Biochemist: One residue stands out at this site on the serine/threonine-protein kinase RsbW from Actinomycetes: a glutamate, the only acid in a strand made mostly of greasy residues. The binder is a 64-residue minibinder. Here are both chains, numbered from the first residue shown.
Target: MEENAPLEREDAQLIEVRTAAIPHVVPTLRTIVADIAMRQDFDLDAVEDLRMAVDEACSMLLPAAADGKLTCVFSWIEGRIEVTVSVLSDEADHGDDTGLSWQLLTALATSARRTVTPADGRYLSRVQLVRESEAAPS
Starting binder: MELLKEYDDGDGRLTIYRLPNGRIRLEWEGKDPDNYLFIRAYFDADDDDLESLYRSVIKLAANL

The two are predicted to dock like this:
């Protein structure tokens, strides 16, 4: 069934970073999300919440990176920023949802989810967070 | 897809394309085997300042 497909024109802008899964990269990832949020006119509290959410997402995933690599995708449209952090892991479970990092992350974002899916003999472990602007009615 | 700019030095290779929909696609592929880095970005097409875009990506790569 075919409709007028908005998928062909992407409103979303995107930055994908693939880098080493080490603590040294996290400050730069925080800076990227803060710059995006400021350019999108998010208020200062939201900018700081996004910086902290990236920090928490990385903290959850860095220890699990079996091949030493981390992918972080920043995607955004007006009023909505999405960050997805992922690693390839030897662990099949996605951890304990009662952990302090997960609780903090879910408090900092409009929504957050984590998934683990089989990938090439390992598991793709992902943390996805979304922050929406309070003043973004269509 | 049209290649707008290509820069290649000892640290990496940068390519900038204009997509059919007019948007810009930028890719940085690092050449340091000890420091894995790849960056891909998509931007709106209304900015013709390719030199500024190039410098921003190089600065980002240097901080990683």
The glutamate is the target's Glu16. What meets it?

Structural biologist: The binder's Arg40, through a salt bridge. Arg40 sits in the binder's fourth strand, which runs beside the target strand and pairs with it, backbone to backbone: Phe38 with the target's Arg18, Arg40 with Glu16, Tyr42 with Leu14. The end of the binder's helix lies near a target helix that includes Val25, Thr28 and Ile32. Everything here, structures and rankings alike, is computed from modelled interfaces; nothing is measured, and whether any of these designs binds is unknown.

Biochemist: Each swap is then judged against the template, the best design so far. Take S56N, in the middle of the binder's helix: a small polar side chain becomes a larger one, with an amide. Better, worse or a tie?

Structural biologist: A predicted tie, so the template stays. Ser56 has no steady contact with the target, and neither does Asn56. With nothing gained or lost at the interface, an even result is unsurprising.

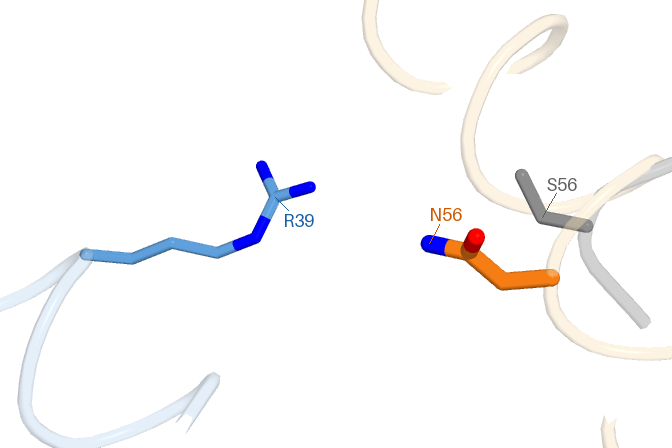
S56N close-up, with the old side chain in gray, the new one in orange and the target's Arg39 in blue. Throughout, dashed lines are the polar contacts of just the one model drawn; the text counts only contacts that most of the models share.

Biochemist: Next is R23T, in the binder's third strand. A long, charged side chain gives way to a short, neutral one. Does that make the binder less effective?

Structural biologist: No, the prediction is equally effective, and the template is unchanged. Arg23's side chain hydrogen-bonds to the backbone of the target's Glu10 and Ala12. Thr23 makes no steady contact, probably because it is too short. Elsewhere, the binder's Ser52 picks up a hydrogen bond to the target's Arg39, which may offset some of the loss.

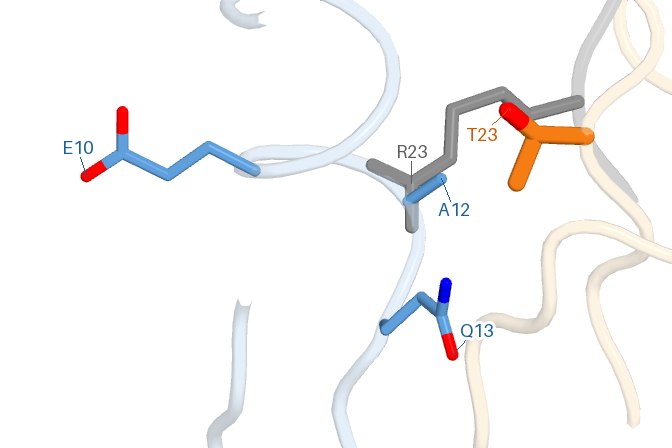
R23T close-up, with the target's Glu10, Ala12 and Gln13.

Biochemist: Now Y36W, in the loop just before the fourth strand. One aromatic ring replaces another, larger one. Gain, loss or no change?

Structural biologist: A predicted loss; the template stands. Tyr36 lies against the target's Arg18, Thr19 and Lys69, and its backbone hydrogen-bonds to Thr19. Trp36 still covers the same three residues, but the backbone bond is gone. The bulkier ring may fit less easily here, though that is only an inference.

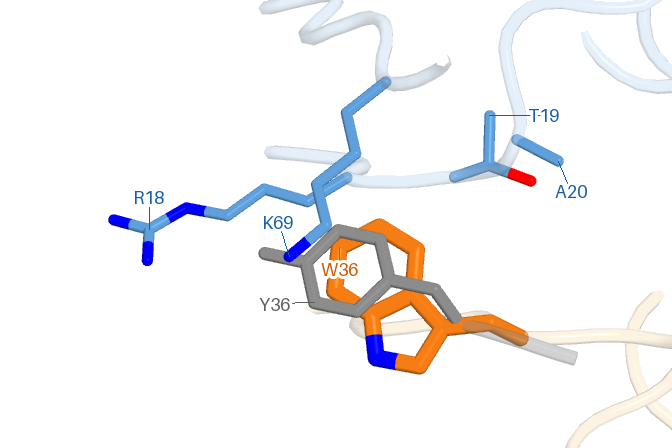
Y36W close-up, with the target's Arg18, Thr19, Ala20 and Lys69.

Biochemist: On to Y42H, in the fourth strand. The ring becomes smaller and more polar. Is the variant a weaker or stronger partner?

Structural biologist: Weaker, by prediction, so the swap is dropped. Tyr42 pairs with the target's Leu14 through the backbone and rests its side chain on that leucine. His42 keeps the pairing and loses the side-chain packing. A polar imidazole is likely a poorer match for a greasy leucine. Other contacts shift too: the binder's Leu64 comes off the target's Val25, while Arg23 moves against Asp11.

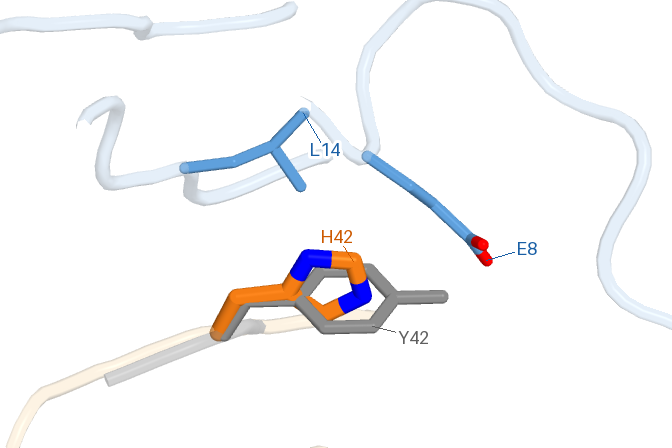
Y42H close-up, with the target's Glu8 and Leu14.

Biochemist: Back to position 23 with R23K, which keeps the positive charge but changes the group that carries it. How would it fare against the template?

Structural biologist: Likely on par, so nothing is carried forward. Lys23 keeps the hydrogen bond to the backbone of Glu10 but not the one to Ala12. Two bonds from the binder's own backbone appear, from Asp44 to the target's Gln13 and from Asn63 to His24. Together with R23T, this suggests that the arginine's full set of bonds is not essential in the model.

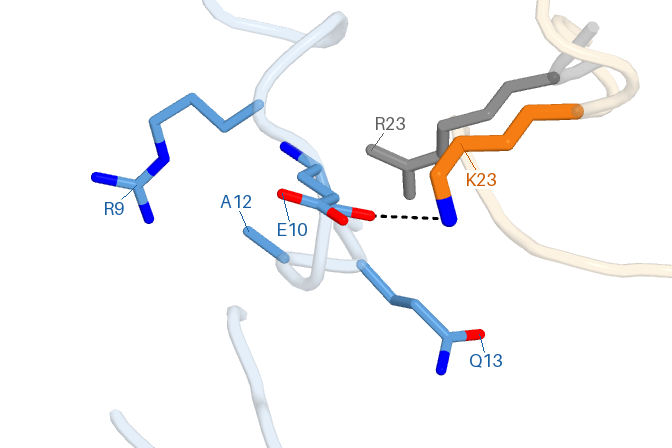
R23K close-up, with the target's Arg9, Glu10, Ala12 and Gln13.

Biochemist: F38Y comes next, at the start of the fourth strand. It keeps the ring and adds a hydroxyl. How should it be tagged?

Structural biologist: As a tie, by prediction; the template holds. Phe38 pairs with the target's Arg18 through the backbone and lays its ring on that arginine's side chain. Tyr38 does both as well. The shared ring probably accounts for the even result, since the hydroxyl makes no listed contact of its own. Asp44's backbone also gains a hydrogen bond to Gln13, with no visible benefit to the ranking.

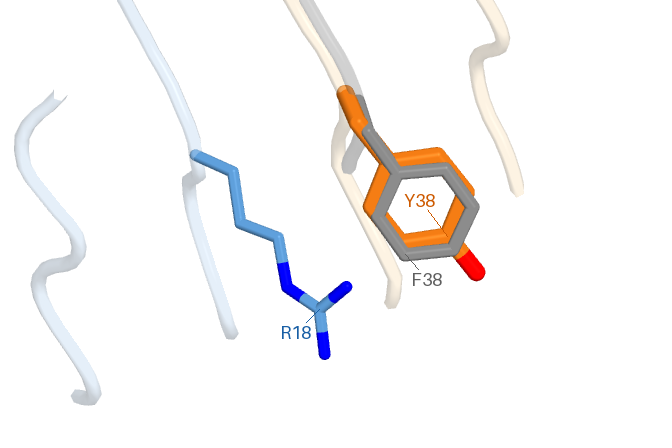
F38Y close-up, with the target's Arg18.

Biochemist: Position 36 again, now Y36P. The ring is replaced by a small, rigid side chain. Does this make the binder less effective?

Structural biologist: Yes, it is predicted to be less effective, and the template stays. Pro36 only grazes the target's Arg18, Thr19 and Ala20, so the tyrosine's broad packing is lost, along with its backbone bond to Thr19. Arg23 also lets go of Glu10. Proline is simply too small to cover what the tyrosine covers, which likely contributes.

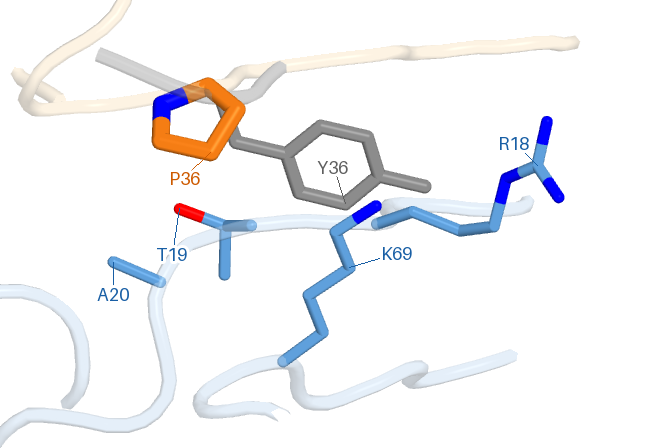
Y36P close-up, with the target's Arg18, Thr19, Ala20 and Lys69.

Biochemist: Now the helix near its end: L60E, a greasy side chain exchanged for a charged one. Gain, loss or no change?

Structural biologist: No change predicted, so the leucine remains. Leu60 sits on the target's Ile32. Glu60 lies against Thr28 and Thr31 instead, and the whole binder shifts in its pose. New contacts come with that shift: Leu50 reaches the target's Gln13 and Trp76, and Asp49's backbone bonds to Arg39. These may compensate for the lost greasy contact, but the shift makes this a poor test of glutamate in the original pose.

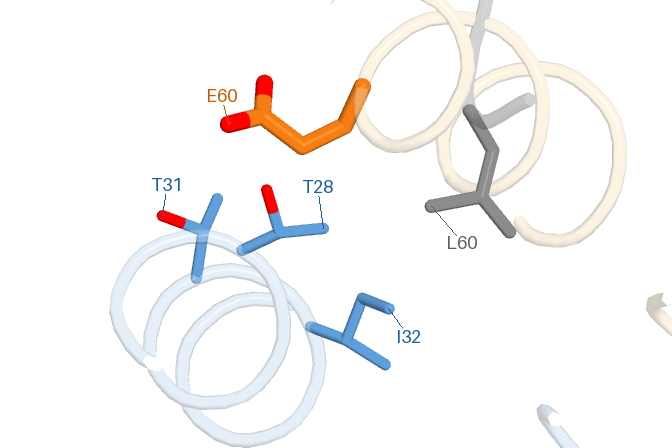
L60E close-up, with the target's Thr28, Thr31 and Ile32.

Biochemist: A41Y is in the fourth strand, between Arg40 and Tyr42. A tiny side chain becomes a large aromatic one. Weaker or stronger?

Structural biologist: Weaker, according to the model; the template is kept. Ala41 rests on the target's Ile15, and so does Tyr41. The contact list therefore shows no loss. The added bulk may be hard to accommodate, but the contacts do not prove it.

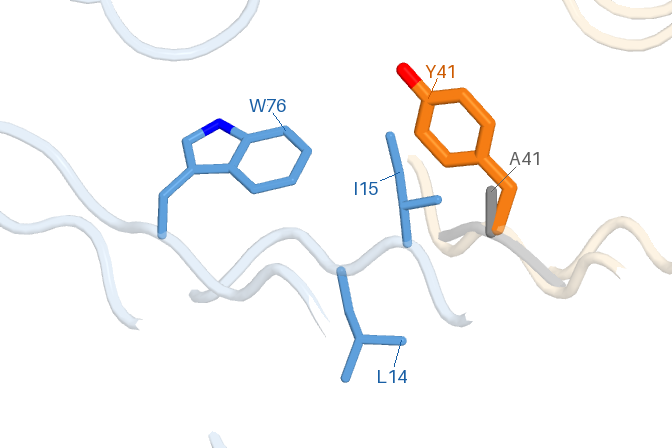
A41Y close-up, with the target's Leu14, Ile15 and Trp76.

Biochemist: I39L, in the same strand, keeps the size and the greasiness and only moves the branch point. How would a binder with it compare with the template?

Structural biologist: Likely worse, so the isoleucine stays. Ile39 only brushes the target's Ile15 and Glu16, whereas Leu39 packs firmly on Ile15 and Val17. More contact, then, but a poorer predicted ranking. Arg23 loses its bond to Glu10, yet R23T gives that up without penalty. The contacts leave this result unexplained.

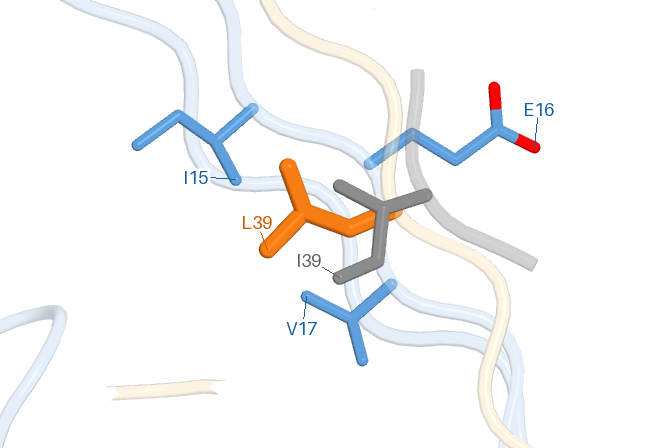
I39L close-up, with the target's Ile15, Glu16 and Val17.

Biochemist: L53A is in the helix, a turn before Ser56. It trims a large greasy side chain down to a methyl group. Better, worse or a tie?

Structural biologist: Better, by prediction, and L53A becomes part of the template. Neither Leu53 nor Ala53 has a steady contact with the target, and the backbone bond from Tyr36 to Thr19 is actually lost. The interface does not explain the gain. Any benefit may come from within the binder, but that is a guess. It also means that losing the Thr19 bond cannot by itself explain the weaker results at position 36.

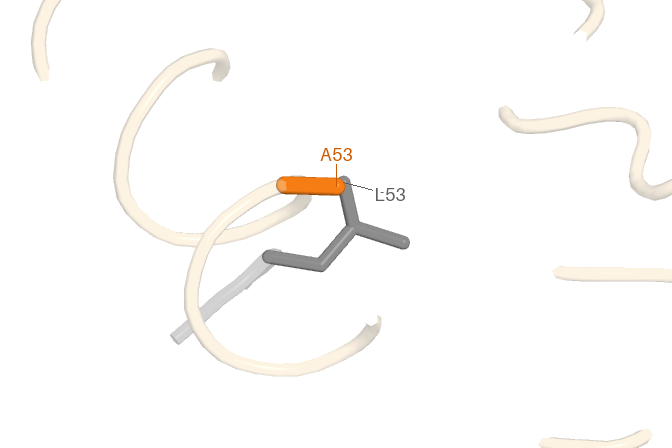
L53A close-up, with no target residue near enough to be drawn.

Biochemist: With Ala53 in place, L60N returns to the end of the helix and puts a polar amide where the leucine sits. Is the binder less effective?

Structural biologist: Yes, less effective by prediction; the template is unchanged. Leu60 packs on Ile32, while Asn60 only skims Thr28, Thr31, Ile32 and Asp35. The smaller, polar side chain probably gives Ile32 too little greasy cover. Asn63's backbone bond to Thr28 also disappears, and the return of Tyr36's bond to Thr19 does not rescue the ranking.

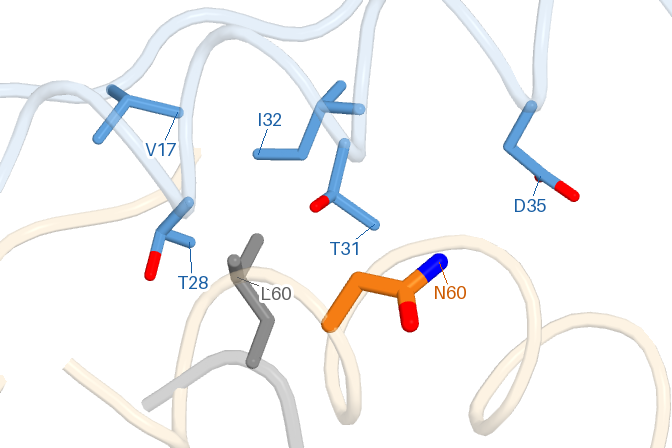
L60N close-up, with the target's Val17, Thr28, Thr31, Ile32 and Asp35.

Biochemist: L37F, in the fourth strand beside Tyr36, brings in an aromatic ring. Gain, loss or no change?

Structural biologist: A large predicted loss, so Leu37 stays. Leu37 lightly touches the target's Val17, Arg18 and Thr19. Phe37 packs on Val17, Ile39 gains packing on Ile15 and Val17, and Tyr36 regains its bond to Thr19. Against all that, only Asn63's bond to Thr28 is lost. The bulkier ring may disturb the fit of strand and helix, but the contacts do not account for so large a drop.

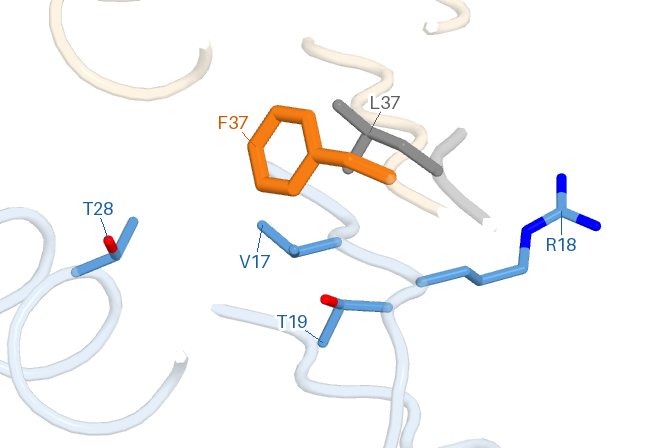
L37F close-up, with the target's Val17, Arg18, Thr19 and Thr28.

Biochemist: L64Y changes the last residue of the binder, just past the helix, from a greasy chain to a ring with a hydroxyl. Weaker or stronger?

Structural biologist: Far weaker, by prediction; the leucine is retained. Leu64 packs on the target's Val25 and Thr28. Tyr64 keeps Val25 but swaps Thr28 for Thr19, and Asn63's backbone bond to Thr28 goes as well. The larger, stiffer side chain likely fits this spot less well than leucine.

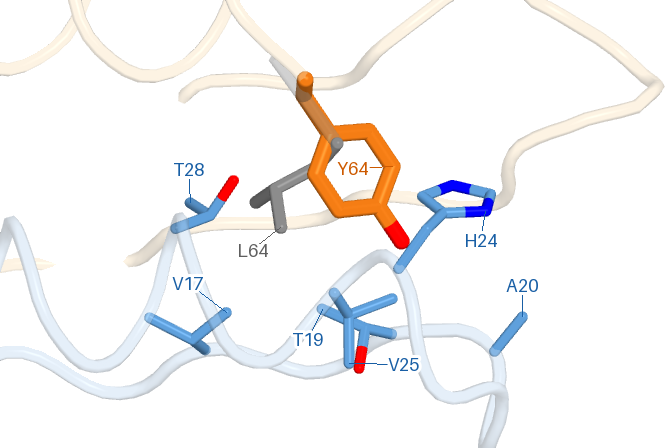
L64Y close-up, with the target's Val17, Thr19, Ala20, His24, Val25 and Thr28.

Biochemist: L60P puts a proline into the helix at position 60. How would it fare relative to the template?

Structural biologist: Likely worse, so Leu60 is kept. Pro60 barely reaches Thr31. Asn63 loses its bond to Thr28, and Leu64 loses both Val25 and Thr28. Val57 moves onto Ile15 and Ala61 onto Ile32, without making up the difference. Proline tends to disrupt helices, a plausible reason for the losses around it.

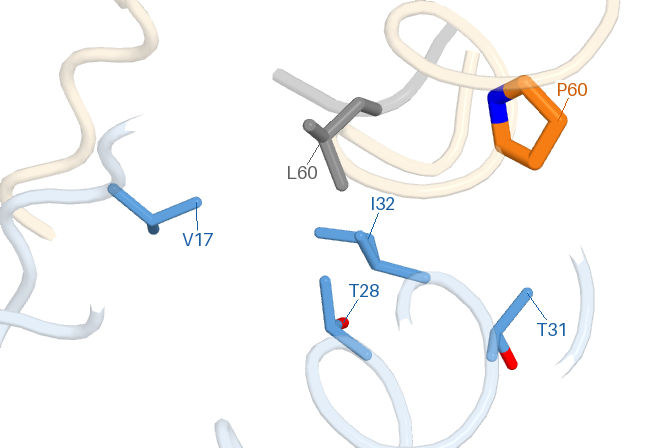
L60P close-up, with the target's Val17, Thr28, Thr31 and Ile32.

Biochemist: Y42I returns to the strand position facing Leu14, trading the ring for a branched, wholly greasy side chain. Which tag does it get?

Structural biologist: Better, by prediction, and it joins the template. Ile42 keeps both the backbone pairing with Leu14 and the packing on it. Its purely greasy surface probably suits leucine well, which agrees with the weaker showing of the more polar histidine.

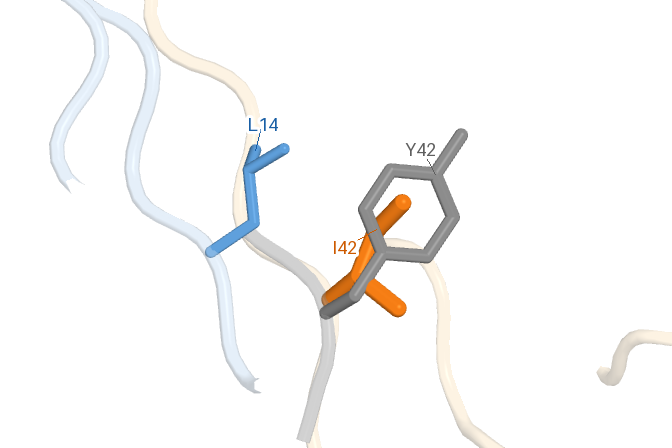
Y42I close-up, with the target's Leu14.

Biochemist: So which design is the overall best?

Structural biologist: The one carrying L53A and Y42I. It is predicted to be far better than the start, and the model is confident in its interface.
Final binder: MELLKEYDDGDGRLTIYRLPNGRIRLEWEGKDPDNYLFIRAIFDADDDDLESAYRSVIKLAANL

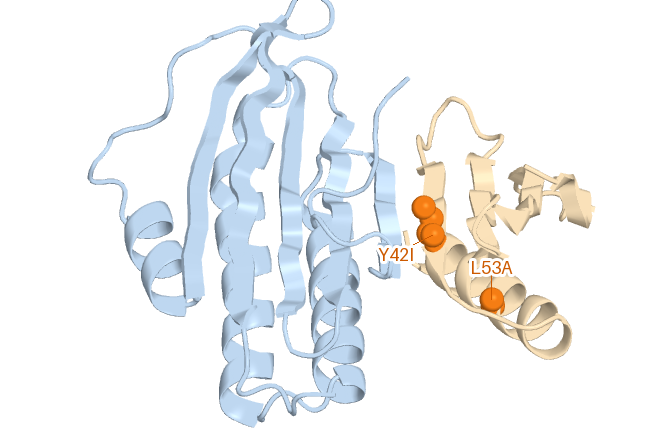
The whole final complex, with the target in pale blue, the binder in pale orange and the side chains that differ from the start as orange spheres.

Biochemist: What, then, does this target want from a binder?

Structural biologist: The predictions favor a strand that pairs with the target's Leu14, Glu16 and Arg18. Opposite Leu14, position 42 does best with a greasy, branched isoleucine; histidine is to be avoided. Arg40 answers Glu16 with opposite charge, though no swap tests it. Position 38 wants an aromatic ring over Arg18, and either phenylalanine or tyrosine serves. Position 36 favors tyrosine over both tryptophan and proline.

Biochemist: And the helix end?

Structural biologist: Leucine is the safest choice at positions 60 and 64, against Ile32 and against Val25 with Thr28. Asparagine and proline do worse at 60; glutamate ties there, but only in a shifted pose. Asn63's bond to Thr28 looks worth keeping, since all four variants that lose it rank worse, although each changes something else too.

Biochemist: Where is there freedom, and where is there risk?

Structural biologist: Position 23 tolerates threonine and lysine, and position 56 tolerates asparagine. Position 53 favors alanine over leucine, for reasons the interface does not show. The risk lies in adding bulk or reshaping side chains along the strand at 37, 39 and 41. Two of those swaps, L37F and I39L, add packing and still rank worse, so more contact alone is not a reliable guide.